Designing a minibinder against a Bacillota carrier domain

A phenylalanine on one helix marks this site on a carrier domain-containing protein from Bacillota. Near it lie a tyrosine and several polar and charged side chains. The binder is a 93-residue helical miniprotein. Structures and outcomes alike are computed, not measured: each verdict comes from assessing a predicted interface.

Target sequence: MTDVKDFVYETVAKAFGIPVAKVNDQLNLLADLDAKSTNYFPIINDIDDEYDLDLQYQEFRTRCTTVGDIIKLVEEEI

Starting binder: SMVDVQEVLNRAEIIFKKASRKLYDEIEEKDAEESYDLIVKALKQLLELGVDPEYQDILKDFGLAMLLVLLQVAPEKKEAIEKKREERIKLIQ

The two are predicted to dock like this:
């Protein structure tokens, strides 16, 4: 069973090109990482592929201010 | 009149999901060009009305991202696309 937190941390780290050790639940996608659609879509795709989901960009952006919010969203959808 | 913003976002999302997987041969140049034009049209409509600042930000981002897609699927138009990118980047500053 894949730990959702571990998977999300690795996916976010990859999308932004940062070490996974710098990722935490409080990291703000827009304010801390200057997230653009070019960062959001790889994250959405990786999550969709891993958990067989169909996340929409607008819902993801609205619900996920921080990395912790991504984890909560994934846990609710699985 | 504002009904098309959600459709513009949905249409672009399909293209961006392919691009983020590096599936550029599944993206028709015509479809990316039409999506870019719709993004610009939608952004202009919101700017003229002075509404929906979050959608304005998303459409600005989507516009730049679609030009990156066009660089991949229409490399013969590289100079024109790079000029559009420079102009759109200035709008963010």

The binder faces the site with its first and third helices. Each round makes replacements in the current lead, initially the starting binder, and is compared with that lead.

Round 1. Problem: Does the binder bind better after changing isoleucine 58 to valine? Solution: No, binding is predicted to be worse. Ile58, on the third helix, rests against the target's Tyr57 and Arg61. Valine, one carbon shorter, only grazes them, so reach probably matters here. The lead stands.

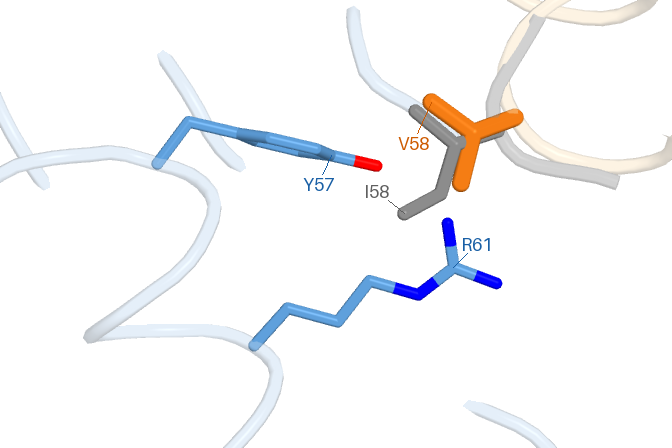
Isoleucine 58 to valine beside target Tyr57 and Arg61, with the old side chain gray, the new orange and target residues blue. In every panel, a dashed line is a polar contact in that particular model; a bond that most other predictions lack is treated as absent in the text.

Round 2. Problem: Would changing glutamate 54 to arginine, aspartate 57 to phenylalanine, aspartate 61 to proline and phenylalanine 62 to threonine alter binding? Solution: Yes, predicted binding is far weaker, with no reliable placement. In the lead, Asp61 hydrogen-bonds to the target's Ser37, and Phe62 meets its Ser37, Phe41 and Tyr57. Proline may disturb the third helix and threonine offers less surface, but neither is tested alone.

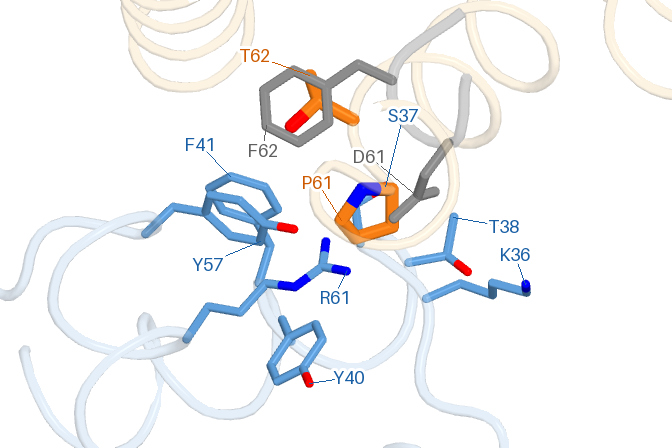
Aspartate 61 to proline and phenylalanine 62 to threonine, overlaid on the earlier pose near target Ser37, Phe41 and Tyr57.

Round 3. Problem: Predict the consequence of changing phenylalanine 16 to glutamine. Solution: Target engagement is predicted to stay about the same. Both side chains lie against the target's Phe41, suggesting this first-helix position needs no aromatic ring. The lead stays.

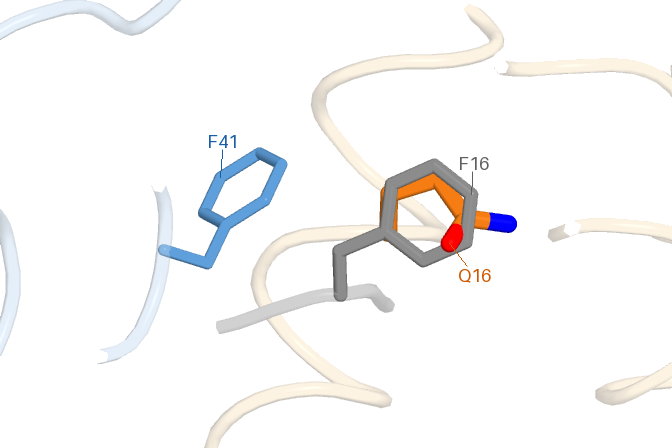
Phenylalanine 16 to glutamine beside target Phe41.

Round 4. Problem: Does changing glutamate 13 to methionine, serine 20 to leucine, aspartate 57 to asparagine and phenylalanine 62 to tyrosine tighten the binder's hold? Solution: Seemingly not; the modelled grip loosens greatly and the pose becomes uncertain. Methionine and leucine cannot reproduce the hydrogen bonds from Glu13 to the target's Tyr57 backbone and from Ser20 to its Asn45. That may contribute, though the replacements cannot be separated.

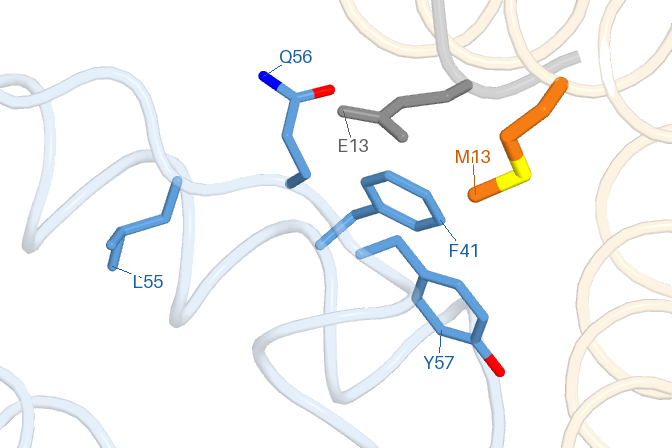
Glutamate 13 to methionine, overlaid on the earlier pose near target Phe41, Gln56 and Tyr57.

Round 5. Problem: Should we expect help or harm from changing glutamine 6 to leucine and arginine 21 to methionine? Solution: Considerable harm is predicted, and no dependable pose emerges. Gln6 hydrogen-bonds to the target's Gln58, while Arg21 bonds to its Asn45 and forms a salt bridge with its Asp49. Nonpolar replacements can do neither, plausibly freeing both ends of the first helix.

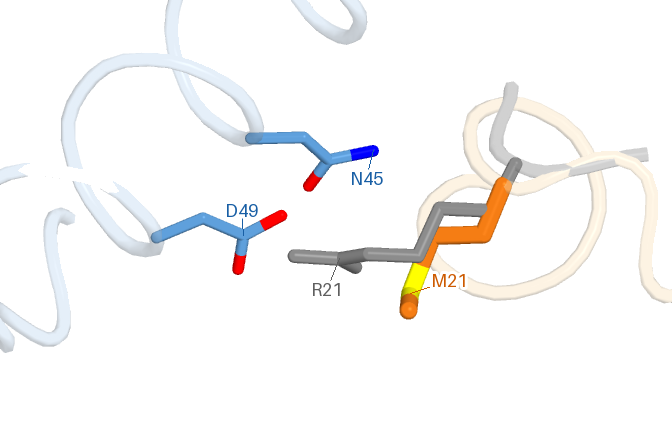
Arginine 21 to methionine, overlaid on the earlier pose near target Asn45 and Asp49.

Round 6. Problem: Does the binder bind better after changing alanine 65 to threonine? Solution: Yes, better binding is predicted. Ala65, on the third helix, hardly reaches the target's Ser37 and Thr38. Threonine hydrogen-bonds to the former and nestles against the latter, its hydroxyl and methyl apparently suiting this small polar patch. This becomes the current lead.

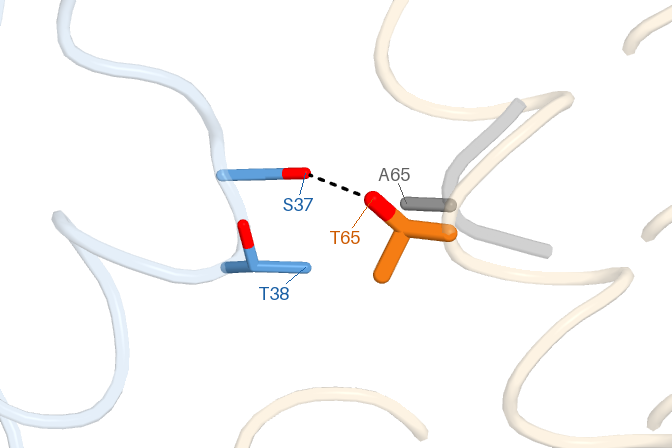
Alanine 65 to threonine beside target Ser37 and Thr38.

Round 7. Problem: Would changing tyrosine 55 to lysine and isoleucine 89 to glutamate alter binding? Solution: No, predicted binding is essentially unchanged. Tyrosine and lysine both just brush the target's Gln58, and position 89, on the fourth helix, makes no lasting contact either way. Neither replacement is kept.

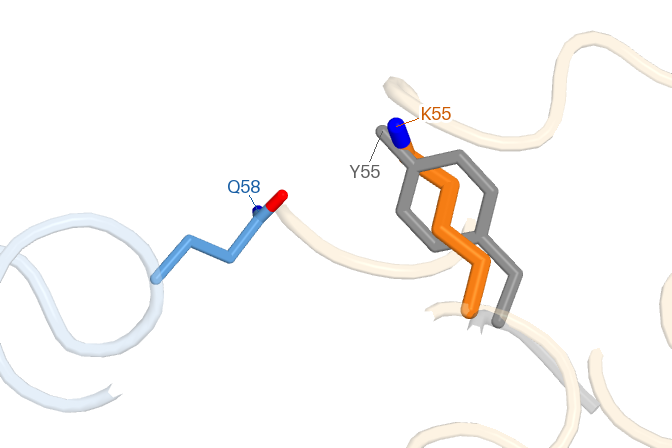
Tyrosine 55 to lysine beside target Gln58.

Round 8. Problem: Predict the consequence of changing asparagine 10 to tyrosine, lysine 17 to leucine, arginine 21 to histidine and phenylalanine 62 to isoleucine. Solution: Predicted engagement is much weaker, without a trustworthy pose. Lys17 pairs with the target's Asp48 and Asp54, and Arg21 with its Asp49. Losing positive charge opposite this acidic patch is a likely cause, though the other replacements may contribute.

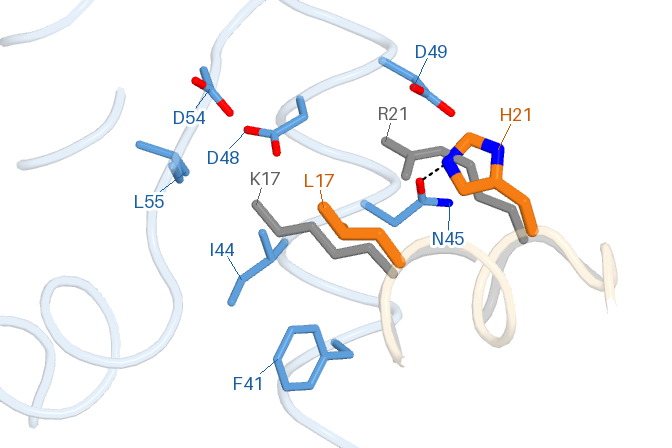
Lysine 17 to leucine and arginine 21 to histidine, with target Asn45, Asp48, Asp49 and Asp54.

Round 9. Problem: Does changing isoleucine 58 to tryptophan and aspartate 61 to glutamate tighten the hold? Solution: Seemingly not; the computed grip is far looser. Glu61 keeps aspartate's contacts and adds bonds to the target's Tyr57 and Arg61. However, Trp58 leaves that Tyr57 for the neighbouring Gln58, and binder Thr65 slips off target Thr38. The larger pair may spoil the fit despite the added bonds.

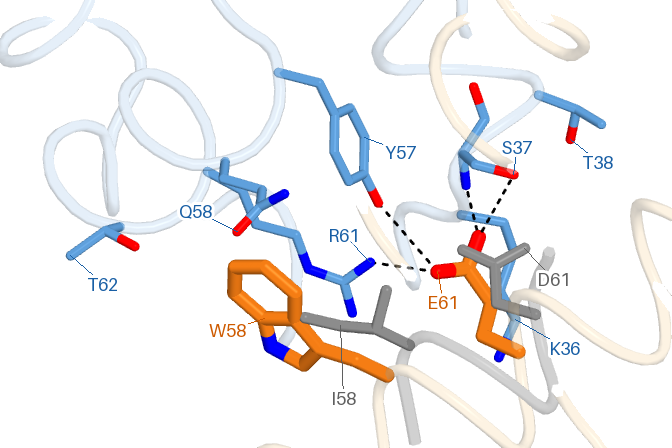
Isoleucine 58 to tryptophan and aspartate 61 to glutamate near target Ser37, Tyr57, Gln58 and Arg61.

Round 10. Problem: Should we expect help or harm from changing leucine 9 to phenylalanine, glutamate 13 to aspartate, arginine 21 to tryptophan and isoleucine 58 to glutamate? Solution: Binding is predicted to worsen sharply. Phe9 and Glu58 engage the target's Gln58, and Glu58 pairs with its Arg61. But the shorter Asp13 loses the target's Gln56 and Tyr57, Glu58 also leaves that tyrosine, and Trp21 forfeits the bonds to target Asn45 and Asp49. The losses apparently outweigh the gains.

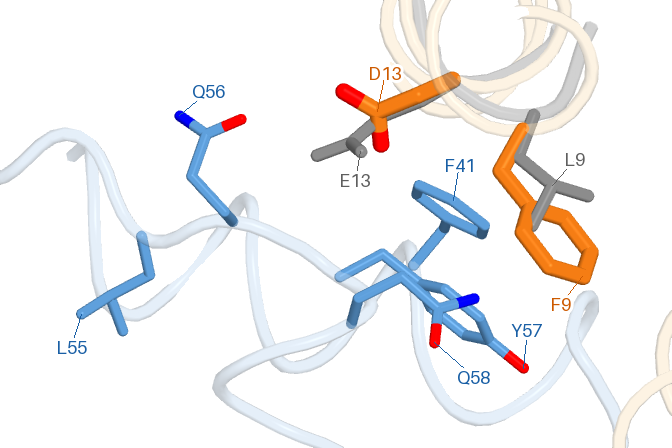
Glutamate 13 to aspartate and leucine 9 to phenylalanine near target Phe41, Gln56, Tyr57 and Gln58.

Round 11. Problem: Does the binder bind better after changing phenylalanine 62 to tryptophan? Solution: No, it is predicted to bind worse. The larger ring still meets the target's Phe41 and Tyr57 but loses its Ser37, perhaps fitting less neatly in this lead.

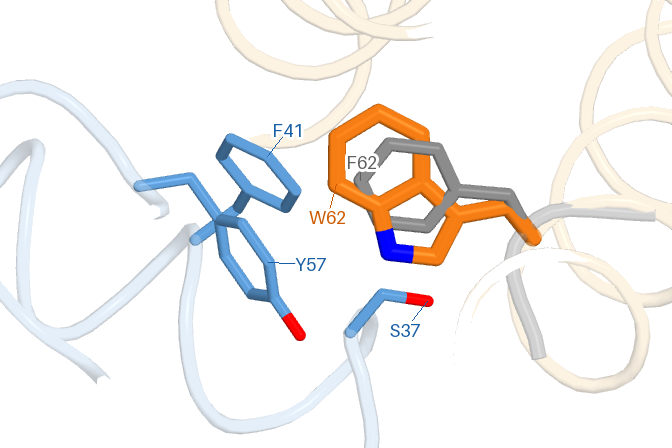
Phenylalanine 62 to tryptophan beside target Ser37, Phe41 and Tyr57.

Round 12. Problem: Would changing asparagine 10 to threonine and lysine 17 to tyrosine alter binding? Solution: Yes, modelled binding is far weaker. Position 10 remains marginal. Tyr17 only skims the target's Phe41 and Asn45, giving up lysine's salt bridges and its bond to the target's Leu55 backbone. Binder Glu13 and Arg21 also lose hydrogen bonds, so the lysine replacement is the likelier cause.

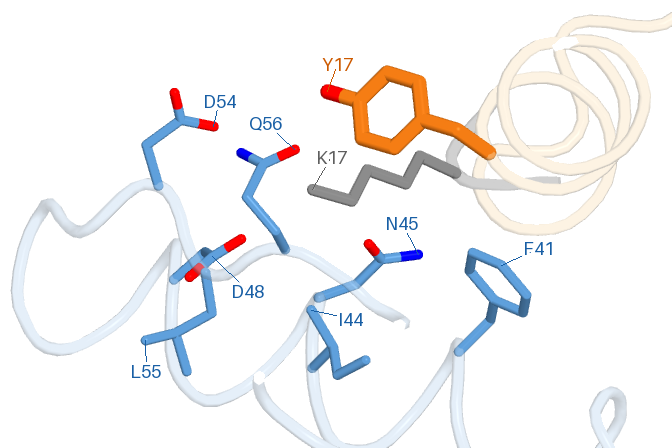
Lysine 17 to tyrosine near target Phe41, Asn45, Asp48, Asp54 and Leu55.

Round 13. Problem: Predict the consequence of changing phenylalanine 16 to isoleucine, leucine 23 to lysine, glutamate 54 to phenylalanine and phenylalanine 62 to tryptophan. Solution: Stronger engagement is predicted. Phe54 lies against the target's Arg61, which glutamate scarcely reached; aromatic rings often suit arginine. Ile16 keeps contact with target Phe41, and Lys23, in a loop, stays off the interface. The gain comes despite Trp62, unfavorable alone, and despite binder Glu13 losing target Gln56 and Tyr57. No single replacement can take credit, and all four enter the current lead.

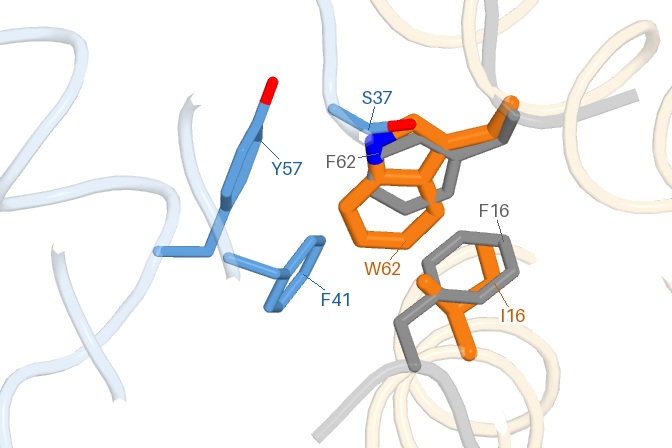
Phenylalanine 62 to tryptophan and phenylalanine 16 to isoleucine near target Ser37, Phe41 and Tyr57.

Round 14. Problem: Does changing glutamate 13 to tryptophan, phenylalanine 54 to tyrosine, aspartate 61 to glutamine and tryptophan 62 to serine tighten the hold? Solution: Seemingly not; the predicted grip is far looser and the placement unreliable. Serine cannot cover the target's Phe41 and Tyr57 as Trp62 does, and glutamine may disturb the bonds to its Ser37. Individual blame remains uncertain.

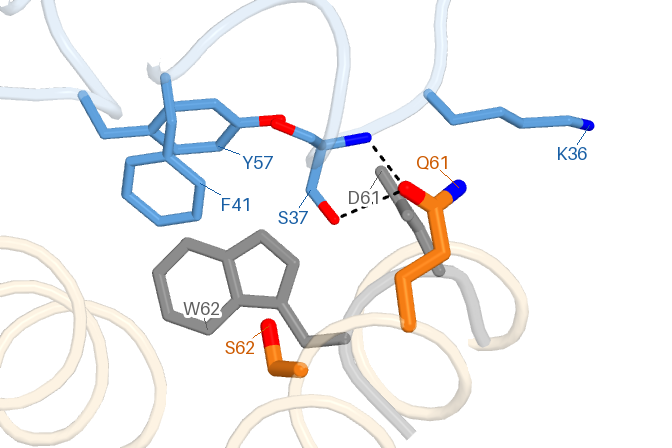
Aspartate 61 to glutamine and tryptophan 62 to serine, with target Lys36, Ser37, Phe41 and Tyr57.

Round 15. Problem: Should we expect help or harm from changing serine 20 to leucine? Solution: Substantial harm is predicted. Ser20 touches the target's Phe41 and hydrogen-bonds to its Asn45. Leucine drops that bond while pressing on Phe41, Pro42 and Asn45, and may be too bulky where the helices meet.

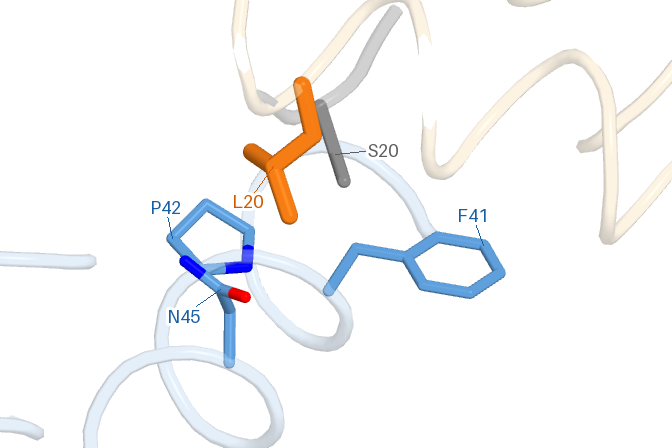
Serine 20 to leucine beside target Phe41, Pro42 and Asn45.

Round 16. Problem: Does the binder bind better after changing isoleucine 16 to leucine and serine 20 to alanine? Solution: Yes, predicted binding improves. Leu16 stays on the target's Phe41, Ala20 fits against its Phe41 and Pro42, and binder Glu13 regains target Gln56 and Tyr57. Alanine also lacks serine's hydrogen bond, suggesting that size is leucine's problem at position 20. The pair shares the credit and joins the current lead.

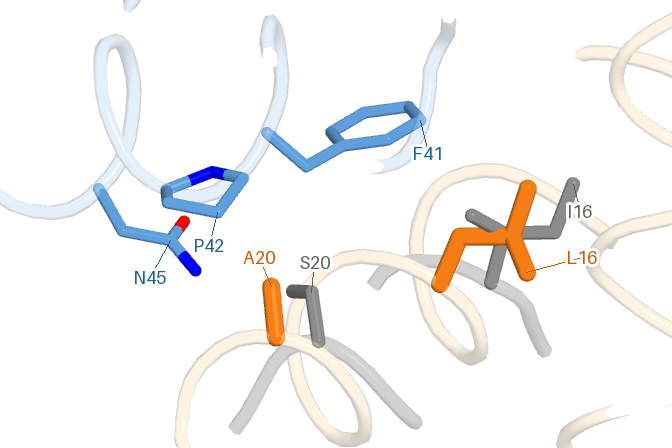
Serine 20 to alanine and isoleucine 16 to leucine near target Phe41, Pro42 and Asn45.

Round 17. Problem: Would changing tyrosine 55 to aspartate alter binding? Solution: Yes, predicted binding is far weaker, with no convincing pose. In this lead Tyr55 hydrogen-bonds to the target's Gln58. Lysine is tolerated here in an earlier lead, so aspartate's shortness or negative charge may be responsible; the contacts do not settle it.

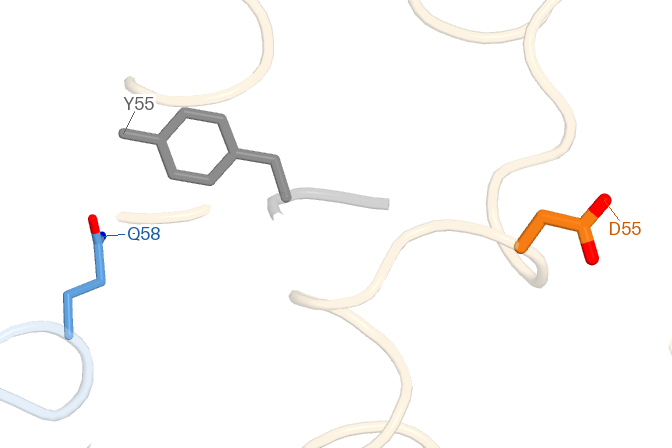
Tyrosine 55 to aspartate, overlaid on the earlier pose beside target Gln58.

Round 18. Problem: Predict the consequence of changing glutamate 13 to isoleucine. Solution: Much weaker engagement is expected. Isoleucine retains the target's Phe41 but loses its Gln56 and Tyr57, including the backbone hydrogen bond. Binder Lys17 also releases the target's Leu55 backbone. Glutamate's length and polar tip probably help seat the first helix here.

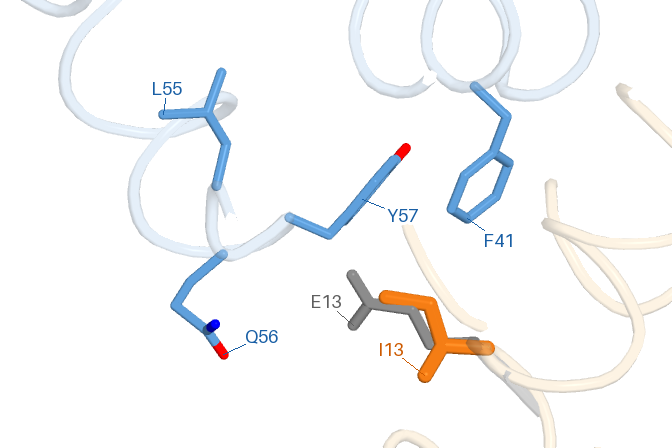
Glutamate 13 to isoleucine near target Phe41, Leu55, Gln56 and Tyr57.

The best design overall comes from round 16. It has a confidently modelled interface and is predicted to bind far better than the start, carrying Leu16, Ala20, Lys23, Phe54, Trp62 and Thr65.

Final binder: SMVDVQEVLNRAEIILKKAARKKYDEIEEKDAEESYDLIVKALKQLLELGVDPFYQDILKDWGLTMLLVLLQVAPEKKEAIEKKREERIKLIQ

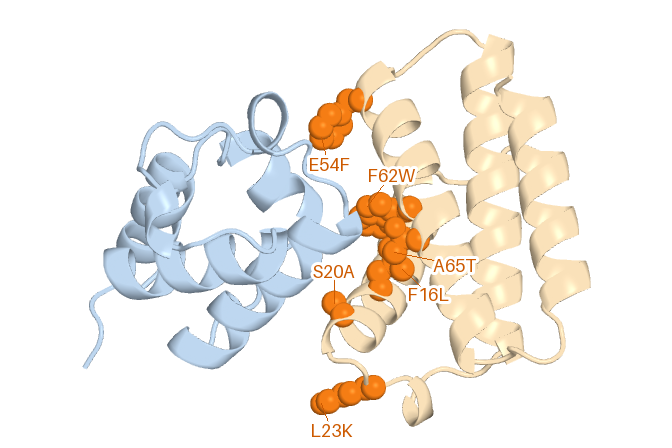
The final complex, with the target pale blue, the binder pale orange and side chains that differ from the start as orange spheres.

The predictions favor covering the target's Phe41 and Tyr57, with a small residue at binder position 20, isoleucine at 58 and an aromatic ring at 62, where tryptophan succeeds only alongside other replacements. Position 16 is more permissive, and Phe54 against target Arg61 may help.

Around that core, they favor polar partners: binder Glu13 for the target's Tyr57 backbone, Lys17 and Arg21 for its acidic patch, and Asp61 and Thr65 for its Ser37. They argue against bulk at binder position 20, valine at 58, aspartate at 55, and trading the charged side chains at 13, 17 and 21 for hydrophobic ones.